The target is glutaredoxin from Eubacteriaceae.

Target sequence: MKVQKAELYTWPTCPYCKRAKGLLDQLQIPYTDHDIWGQDDQKQALIEKTGQTTVPYVFLNDKFVGGCDDLFTLYESEGLE

Starting antibody Fv, numbered sequentially along each chain: VH: QVQLQESGPGLVKPSETLSLTCTVSGFSVRSYAVHWVRQAPGKGLEWLGVIDPMGTTEYNTPFTSRLTISVDTSKNQFSLKLSSVTAADTAVYYCARDSEEAFDHWGQGTLVTVSS VL: EIVLTQSPDFQSVTPKEKVTITCRASQSVGKMLHWYQQKPDQSPKLLIKHASELQSGIPSRFSGSGSGTDFTLTINSLEAEDAATYYCQQVGSDPLTFGQGTKLEIK

The predicted pose of the binder on its target:
Amino acid sequence: MKVQKAELYTWPTCPYCKRAKGLLDQLQIPYTDHDIWGQDDQKQALIEKTGQTTVPYVFLNDKFVGGCDDLFTLYESEGLE
Amino acid sequence: QVQLQESGPGLVKPSETLSLTCTVSGFSVRSYAVHWVRQAPGKGLEWLGVIDPMGTTEYNTPFTSRLTISVDTSKNQFSLKLSSVTAADTAVYYCARDSEEAFDHWGQGTLVTVSS
Amino acid sequence: EIVLTQSPDFQSVTPKEKVTITCRASQSVGKMLHWYQQKPDQSPKLLIKHASELQSGIPSRFSGSGSGTDFTLTINSLEAEDAATYYCQQVGSDPLTFGQGTKLEIK
Repeated sequence: MKVQKAELYTWPTCPYCKRAKGLLDQLQIPYTDHDIWGQDDQKQALIEKTGQTTVPYVFLNDKFVGGCDDLFTLYESEGLE
Repeated sequence: QVQLQESGPGLVKPSETLSLTCTVSGFSVRSYAVHWVRQAPGKGLEWLGVIDPMGTTEYNTPFTSRLTISVDTSKNQFSLKLSSVTAADTAVYYCARDSEEAFDHWGQGTLVTVSS
Repeated sequence: EIVLTQSPDFQSVTPKEKVTITCRASQSVGKMLHWYQQKPDQSPKLLIKHASELQSGIPSRFSGSGSGTDFTLTINSLEAEDAATYYCQQVGSDPLTFGQGTKLEIK
């Protein structure tokens, strides 16, 4: 999969957020990290948009991929570049 | 089917290194992190640390100087080494797979006793 | 480090009763909290993930609720096989931590 845009919605203490960012960093894929800690309105909007209640929220090319596991599964199955 | 199995010596002498292996099957070690957890007899669960598919480790604070977690992807094996053990390190040791932030599969556990 | 405090530590219960176990986090973990069951001489078993999502293969009498700092595990009609120790776990912040456990026994 060719990644032209990556956006993550995270909070700073989350180990799964660090793990997802770690994968993108190793692949040298640039991303925007949106810190949503304490941002209740933005978090609720993400829950309503995605159905996911936990961080990270991972978007590639404006499409919701899921969380940390979903990103690693996508990488294993299709690759990321 | 996902399986994890701990193995290693059941008895370790004080001051020596506790060394355990977790052999896994039914999932890709390149997609899932594996955690180590221990439980002293009659006590609760204590998280020790994790190794992720990129080989990055995180250790619980009390163990940062004594604990090493590693993976051999060619053998589907994770390893735990805990140095300078004392009687306080007597516990059942578990490895567990991290899926969707939860430990959805655990090994059966292996008891390690630290005794002279 | 986030401390998880479970209540009660121990409860003796009658079959068919509704049982409620609570877990309180010292800081918010959102929905990043899980529940495990551990029977004597067995490894822990995942019951509930993300505060309220029932794990596949777990009986529907188990349910979870809560967000932030206050969480509840409910067994709506206790069965004898549910005698076990129950642990909550937070995964929202390093290091990962477990509650101290709640032991349920059958009267």

All structures and binding outcomes here are computed predictions, and none has been checked by experiment.

Round 1 makes the substitution light G92A in CDR-L3, and predicted binding is essentially unchanged. The glycine only grazes target W11, T13, C14 and P15, while the alanine rests against W11. That small added contact brings no clear benefit, so the starting design remains the current lead.

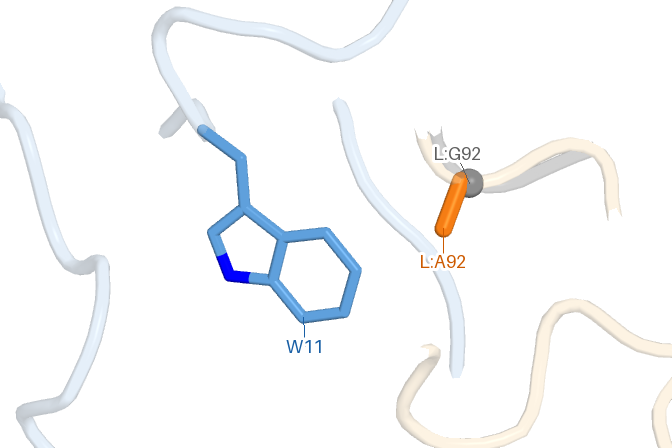
Light G92A beside target W11, with the old side chain in gray, the new one in orange and the target in blue. Here and below, any dashes link polar atoms that lie close in one sampled model; only those that persist from model to model count as bonds in the text.

Round 2 pairs light M32F with light G92A. Predicted binding is stronger, and this variant becomes the current lead. In CDR-L1, light F32 keeps the methionine's contacts with target W11, C14 and T54 and also reaches V55, although light D94 loses its salt bridge to target K18. Since G92A alone makes little difference, the phenylalanine probably supplies the gain, its rigid ring suiting this largely nonpolar patch of loops.

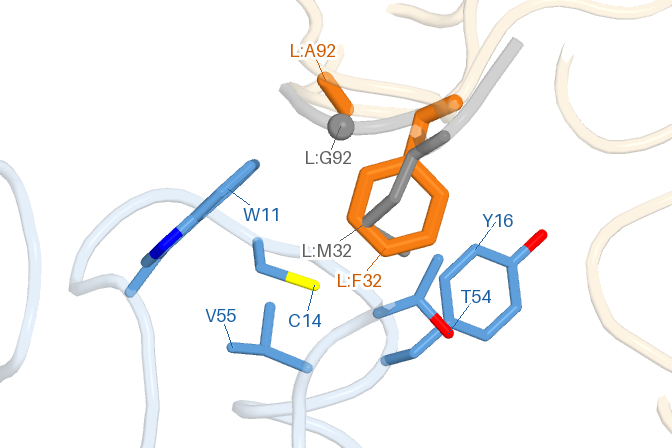
Light M32F and G92A with target W11, C14, Y16, T54 and V55.

Round 3 tries heavy E101D with light D94N, and predicted binding is far weaker. In the current lead, heavy E101 lies against target Y16 and makes a backbone hydrogen bond to it, while light D94 meets target P15. The variant cannot be placed reliably on the target, so the effects of shortening one acid and neutralizing the other stay unresolved.

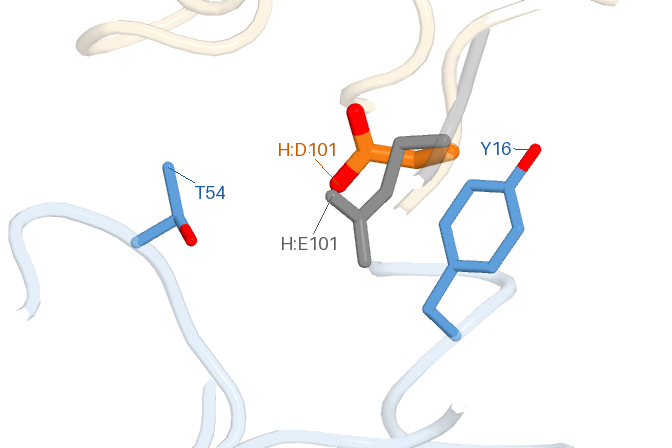
Heavy E101D near target Y16 and T54.

In round 4, heavy S99K in CDR-H3 strengthens predicted binding and is carried forward. Like the serine, the lysine makes only glancing contact with target D69, but heavy Y32 now settles against that aspartate. A positive charge may be welcome between an acidic CDR-H3 and target D69, though no salt bridge to the lysine appears.

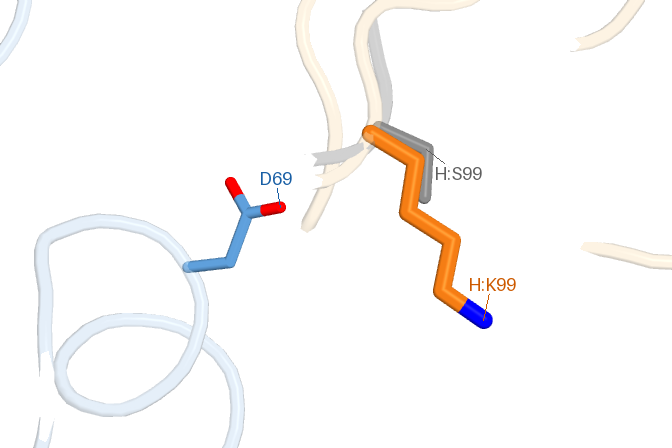
Heavy S99K next to target D69.

Round 5 combines heavy R30K, heavy M54I and light V91T. The result is stronger predicted binding, and all three enter the current lead. Heavy I54 in CDR-H2 retains contact with target G22, L23 and F72 and adds Q26, suggesting that a branched hydrophobic side chain fits this helical surface. Heavy K30 engages target E76 less than the arginine does. Light T91 stays against target Y16, which light F32 now also reaches. No single substitution can be given the credit.

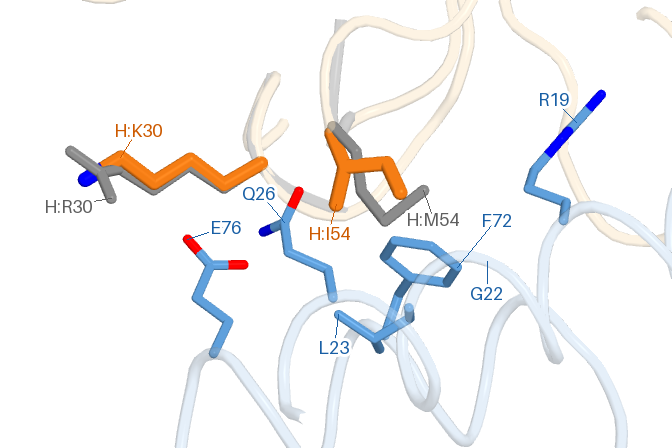
Heavy M54I and R30K with target R19, G22, L23, Q26, F72 and E76.

Round 6 tests heavy A33I in CDR-H1, which weakens predicted binding and is dropped. The alanine just brushes target R19, whereas the isoleucine presses against both Y16 and R19. Heavy K30 gains contact with target E76, but heavy D98 loses its salt bridge to target R19, and heavy Y32 and I54 part from target D69 and G22, respectively. The extra bulk seems to disturb more useful interactions than it creates.

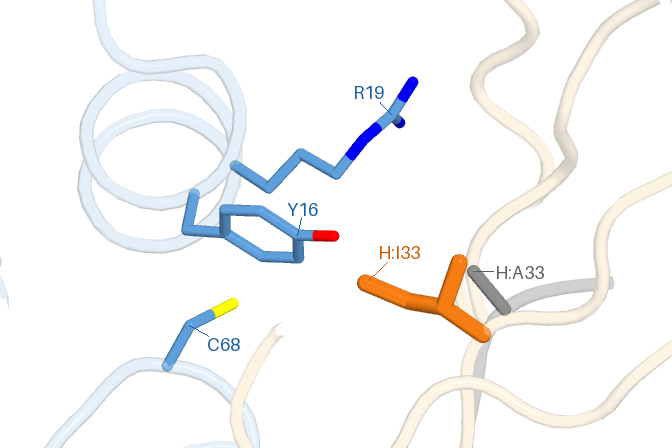
Heavy A33I among target Y16, R19 and C68.

Round 7 introduces heavy I54S, D98L and E100N. Predicted binding is much weaker, and no dependable model of the complex emerges. Leucine cannot reproduce heavy D98's hydrogen bond to target Y16 or its salt bridge to R19, and serine offers little to the nonpolar surface around target L23 and F72. Either loss could matter. Heavy E100 holds target D69 through a backbone hydrogen bond, so its replacement is harder to judge.

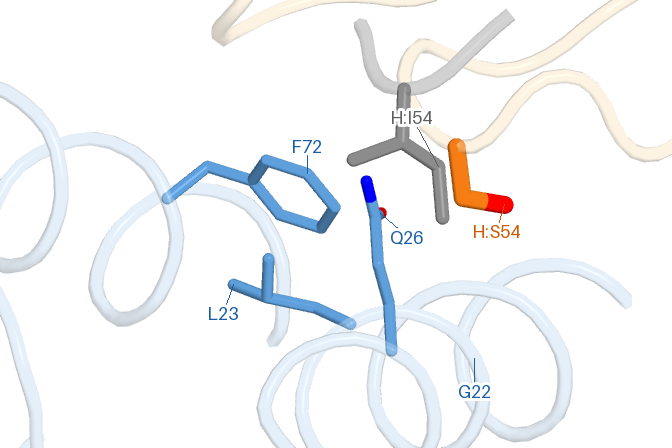
Heavy I54S facing target G22, L23, Q26 and F72.

With heavy Y32F, A33D and D52G in round 8, predicted binding is far weaker. Heavy F32 still meets target D69, and heavy D33 forms a salt bridge to target R19. However, heavy D98 loses its own bridge to that arginine, the glycine gives up heavy D52's contact with it, and heavy I54 leaves target G22 and F72. The new charge pair apparently fails to compensate for the rearrangement around it.

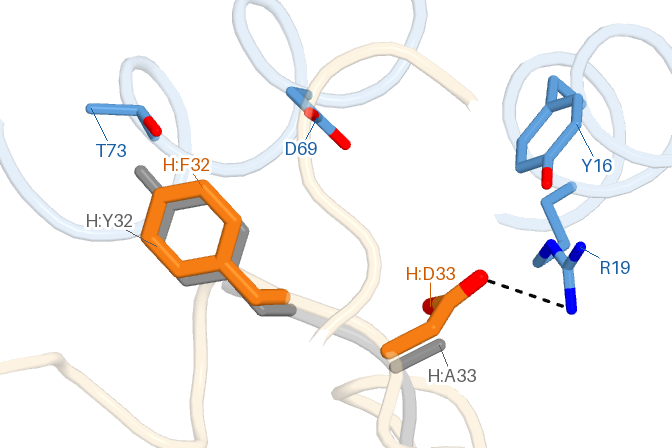
Heavy Y32F and A33D with target Y16, R19, D69 and T73.

Round 9 makes light D94M alone, giving weaker predicted binding than the current lead. Both side chains sit against target P15, so the contacts do not explain the difference. Aspartate may simply suit the surroundings of this CDR-L3 position better.

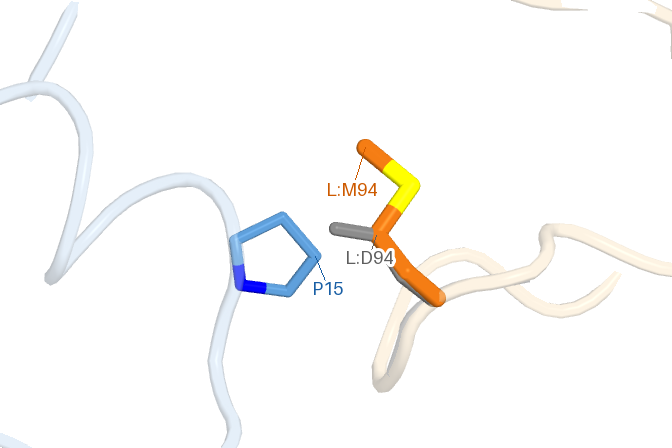
Light D94M beside target P15.

Round 10 brings together heavy S31K, heavy A33Y and light F32M. Predicted binding weakens sharply, leaving the binding geometry uncertain. The substitutions remove the serine that hydrogen bonds to target E76, put a large ring near target R19, and take away the phenylalanine that spans target W11, C14, Y16, T54 and V55. Rounds 6 and 2 make the latter two plausible liabilities, though their shares are unknown.

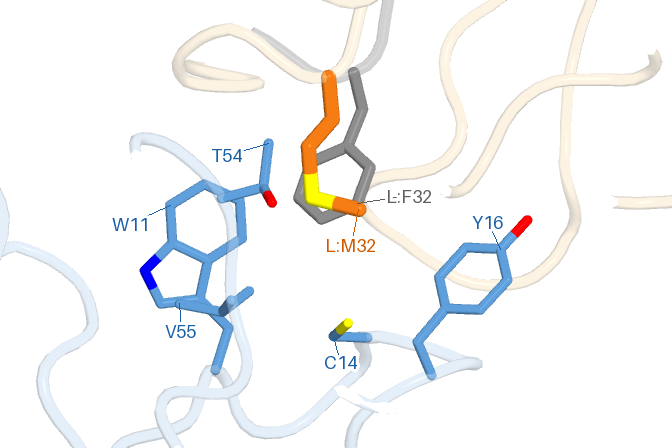
Light F32M with target W11, C14, Y16, T54 and V55.

Round 11 tests heavy P53F with light V29W and A92V, and the variant is predicted to bind far more weakly. Light W29 spreads over target W11, I36, W37, K43 and V55, light V92 gains a backbone hydrogen bond to target W11, and heavy F53 reaches target Y75 as well as F72. New polar contacts also form with target T13 and K18. Meanwhile heavy D52 loses target R19, and heavy I54 loses target Q26 and F72. The broader footprint may come at the expense of the fit against the helices.

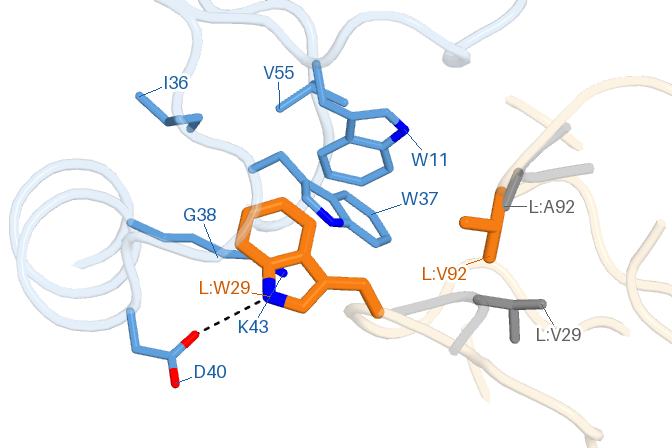
Light V29W and A92V near target W11, I36, W37, K43 and V55.

In round 12, heavy S31H, I54T and D98W give much weaker predicted binding. Without a trustworthy model of the complex, only the old contacts offer clues. Tryptophan removes the charge that pairs with target R19, threonine brings polarity toward target L23 and F72, and histidine may not preserve the serine's hydrogen bond to target E76. As in round 7, heavy positions 54 and 98 change together, so their effects cannot be separated.

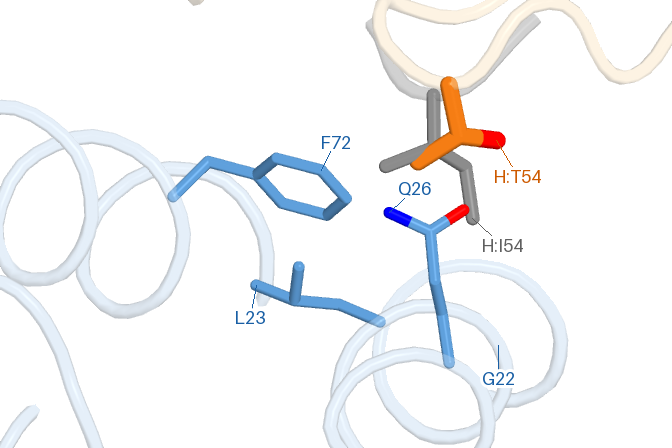
Heavy I54T, overlaid on the earlier design's pose, with target G22, L23, Q26 and F72.

Round 13 combines light K31Y and D94M. Predicted binding holds about level, and the current lead stands. Light Y31 lies against target T53, which the lysine only skims, heavy Y32 picks up target T73, and light M94 stays on target P15. Because D94M alone is unfavorable, the tyrosine may be offsetting its cost.

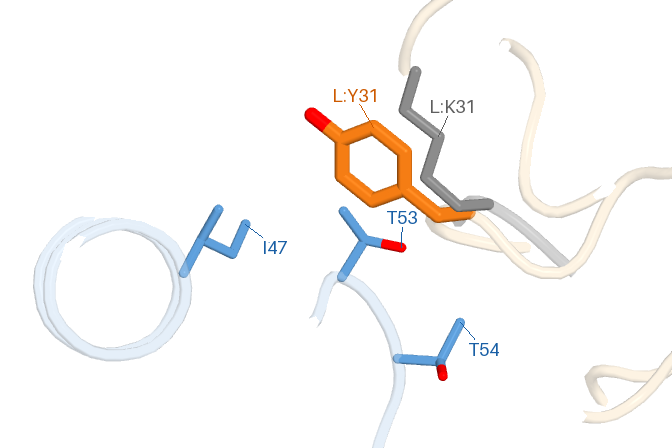
Light K31Y near target I47, T53 and T54.

Round 14 makes heavy P53K along with light S28D and S93G, and predicted binding comes out far weaker. Heavy K53 keeps contact with target F72 and forms a salt bridge to D69, while heavy Y32 loses its hold on that aspartate. Light D28 meets target W37, and light position 93 remains peripheral. Losing a proline and adding a glycine could loosen both affected loops, but the contacts alone do not account for so large a drop.

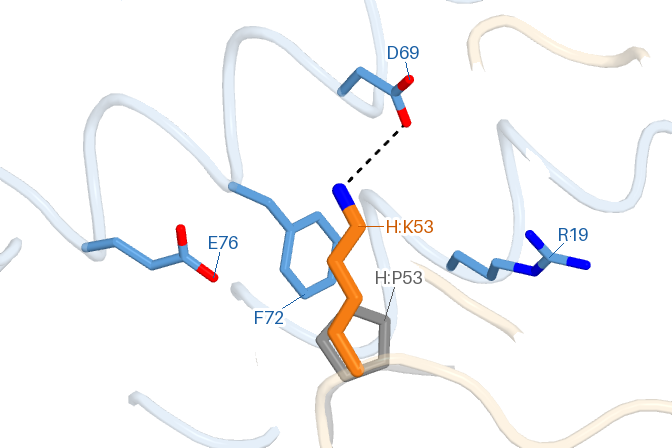
Heavy P53K with target R19, D69, F72 and E76.

Heavy S31G, light G30R and light D94Y make up round 15, where predicted binding is much weaker. Heavy G31 lacks the serine's hydrogen bond to target E76. Light R30 contacts target W11 but brings its positive charge close to K43, and light Y94 stays on target P15. The missing hydrogen bond and the charge repulsion may both contribute, despite a new salt bridge between heavy E58 and target K18.

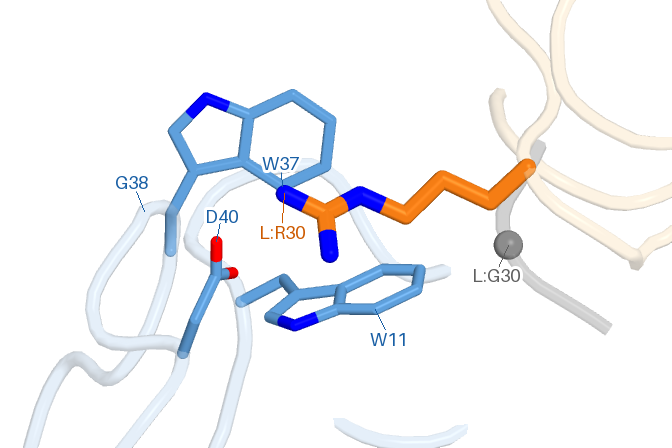
Light G30R near target W11, W37, G38 and D40.

Round 16 tries heavy H35Q, D52W and K99D. Predicted binding falls steeply, and the variant has no reliable placement. Tryptophan may crowd target R19, where heavy D52 sits in the current lead, and aspartate at heavy 99 puts a negative charge near target D69, reversing the charge favored in round 4. Heavy H35 has only marginal contact with target Y16 and R19, so its part is unclear.

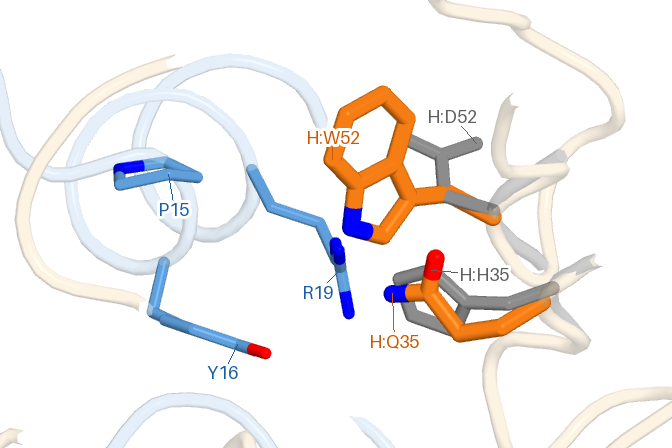
Heavy D52W and H35Q, overlaid on the earlier design's pose, with target P15, Y16 and R19.

Round 17 applies heavy S28R, heavy P53V and light H50S, with far weaker predicted binding as the result. In the current lead, heavy S28 hydrogen bonds to target E76, heavy P53 rests on target F72, and light H50 meets target T54. Altering these separate footholds together may be too disruptive, but the modelled complex is too uncertain to show which matters.

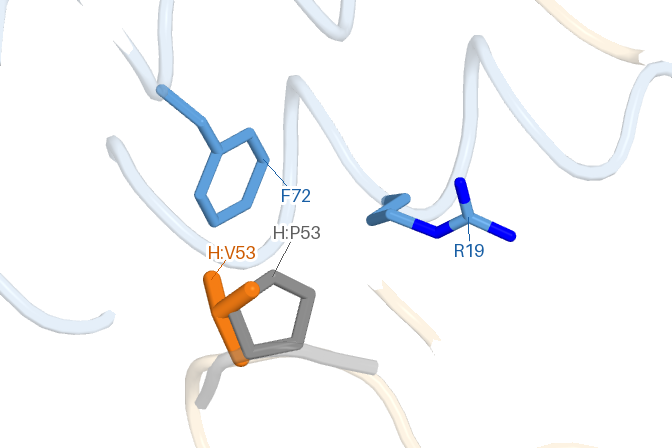
Heavy P53V beside target R19 and F72.

The best design overall is the one from round 5, with far stronger predicted binding than the start and a confidently modelled interface. It carries heavy R30K, M54I and S99K, and light M32F, V91T and G92A.

Final sequence: VH: QVQLQESGPGLVKPSETLSLTCTVSGFSVKSYAVHWVRQAPGKGLEWLGVIDPIGTTEYNTPFTSRLTISVDTSKNQFSLKLSSVTAADTAVYYCARDKEEAFDHWGQGTLVTVSS VL: EIVLTQSPDFQSVTPKEKVTITCRASQSVGKFLHWYQQKPDQSPKLLIKHASELQSGIPSRFSGSGSGTDFTLTINSLEAEDAATYYCQQTASDPLTFGQGTKLEIK

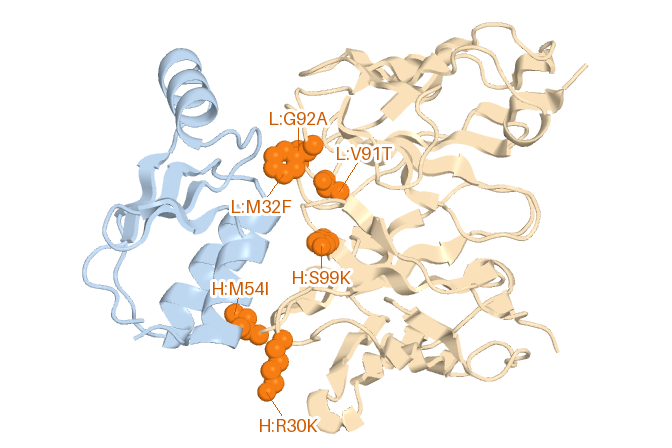
The whole final complex, with the target in pale blue, the binder in pale orange and the side chains that differ from the start as orange spheres.

The predictions favor a binder that covers two largely nonpolar patches and keeps its polar contacts around target Y16 and R19. An aromatic ring at light 32 suits target W11, C14, Y16, T54 and V55, while proline at heavy 53 and a hydrophobic residue such as isoleucine at heavy 54 suit the helical surface around target L23 and F72. Between them, an acid at heavy 98 pairs with target R19 and hydrogen bonds to Y16. Heavy D52, heavy E101 and light T91 surround those same residues, and heavy E101 and light H50 engage target T54. Small hydroxyl side chains at heavy 28 and 31 serve target E76, and lysine at heavy 99 is favored near target D69, which heavy Y32 and E100 contact.

The predictions also favor keeping heavy 33 small and retaining aspartate over methionine at light 94. Crowding target R19, making heavy 54 polar and placing like charges near target D69 or K43 all look best avoided, although that evidence comes from combined substitutions. Added contacts tend not to improve predicted binding when they displace existing ones at target R19 and F72.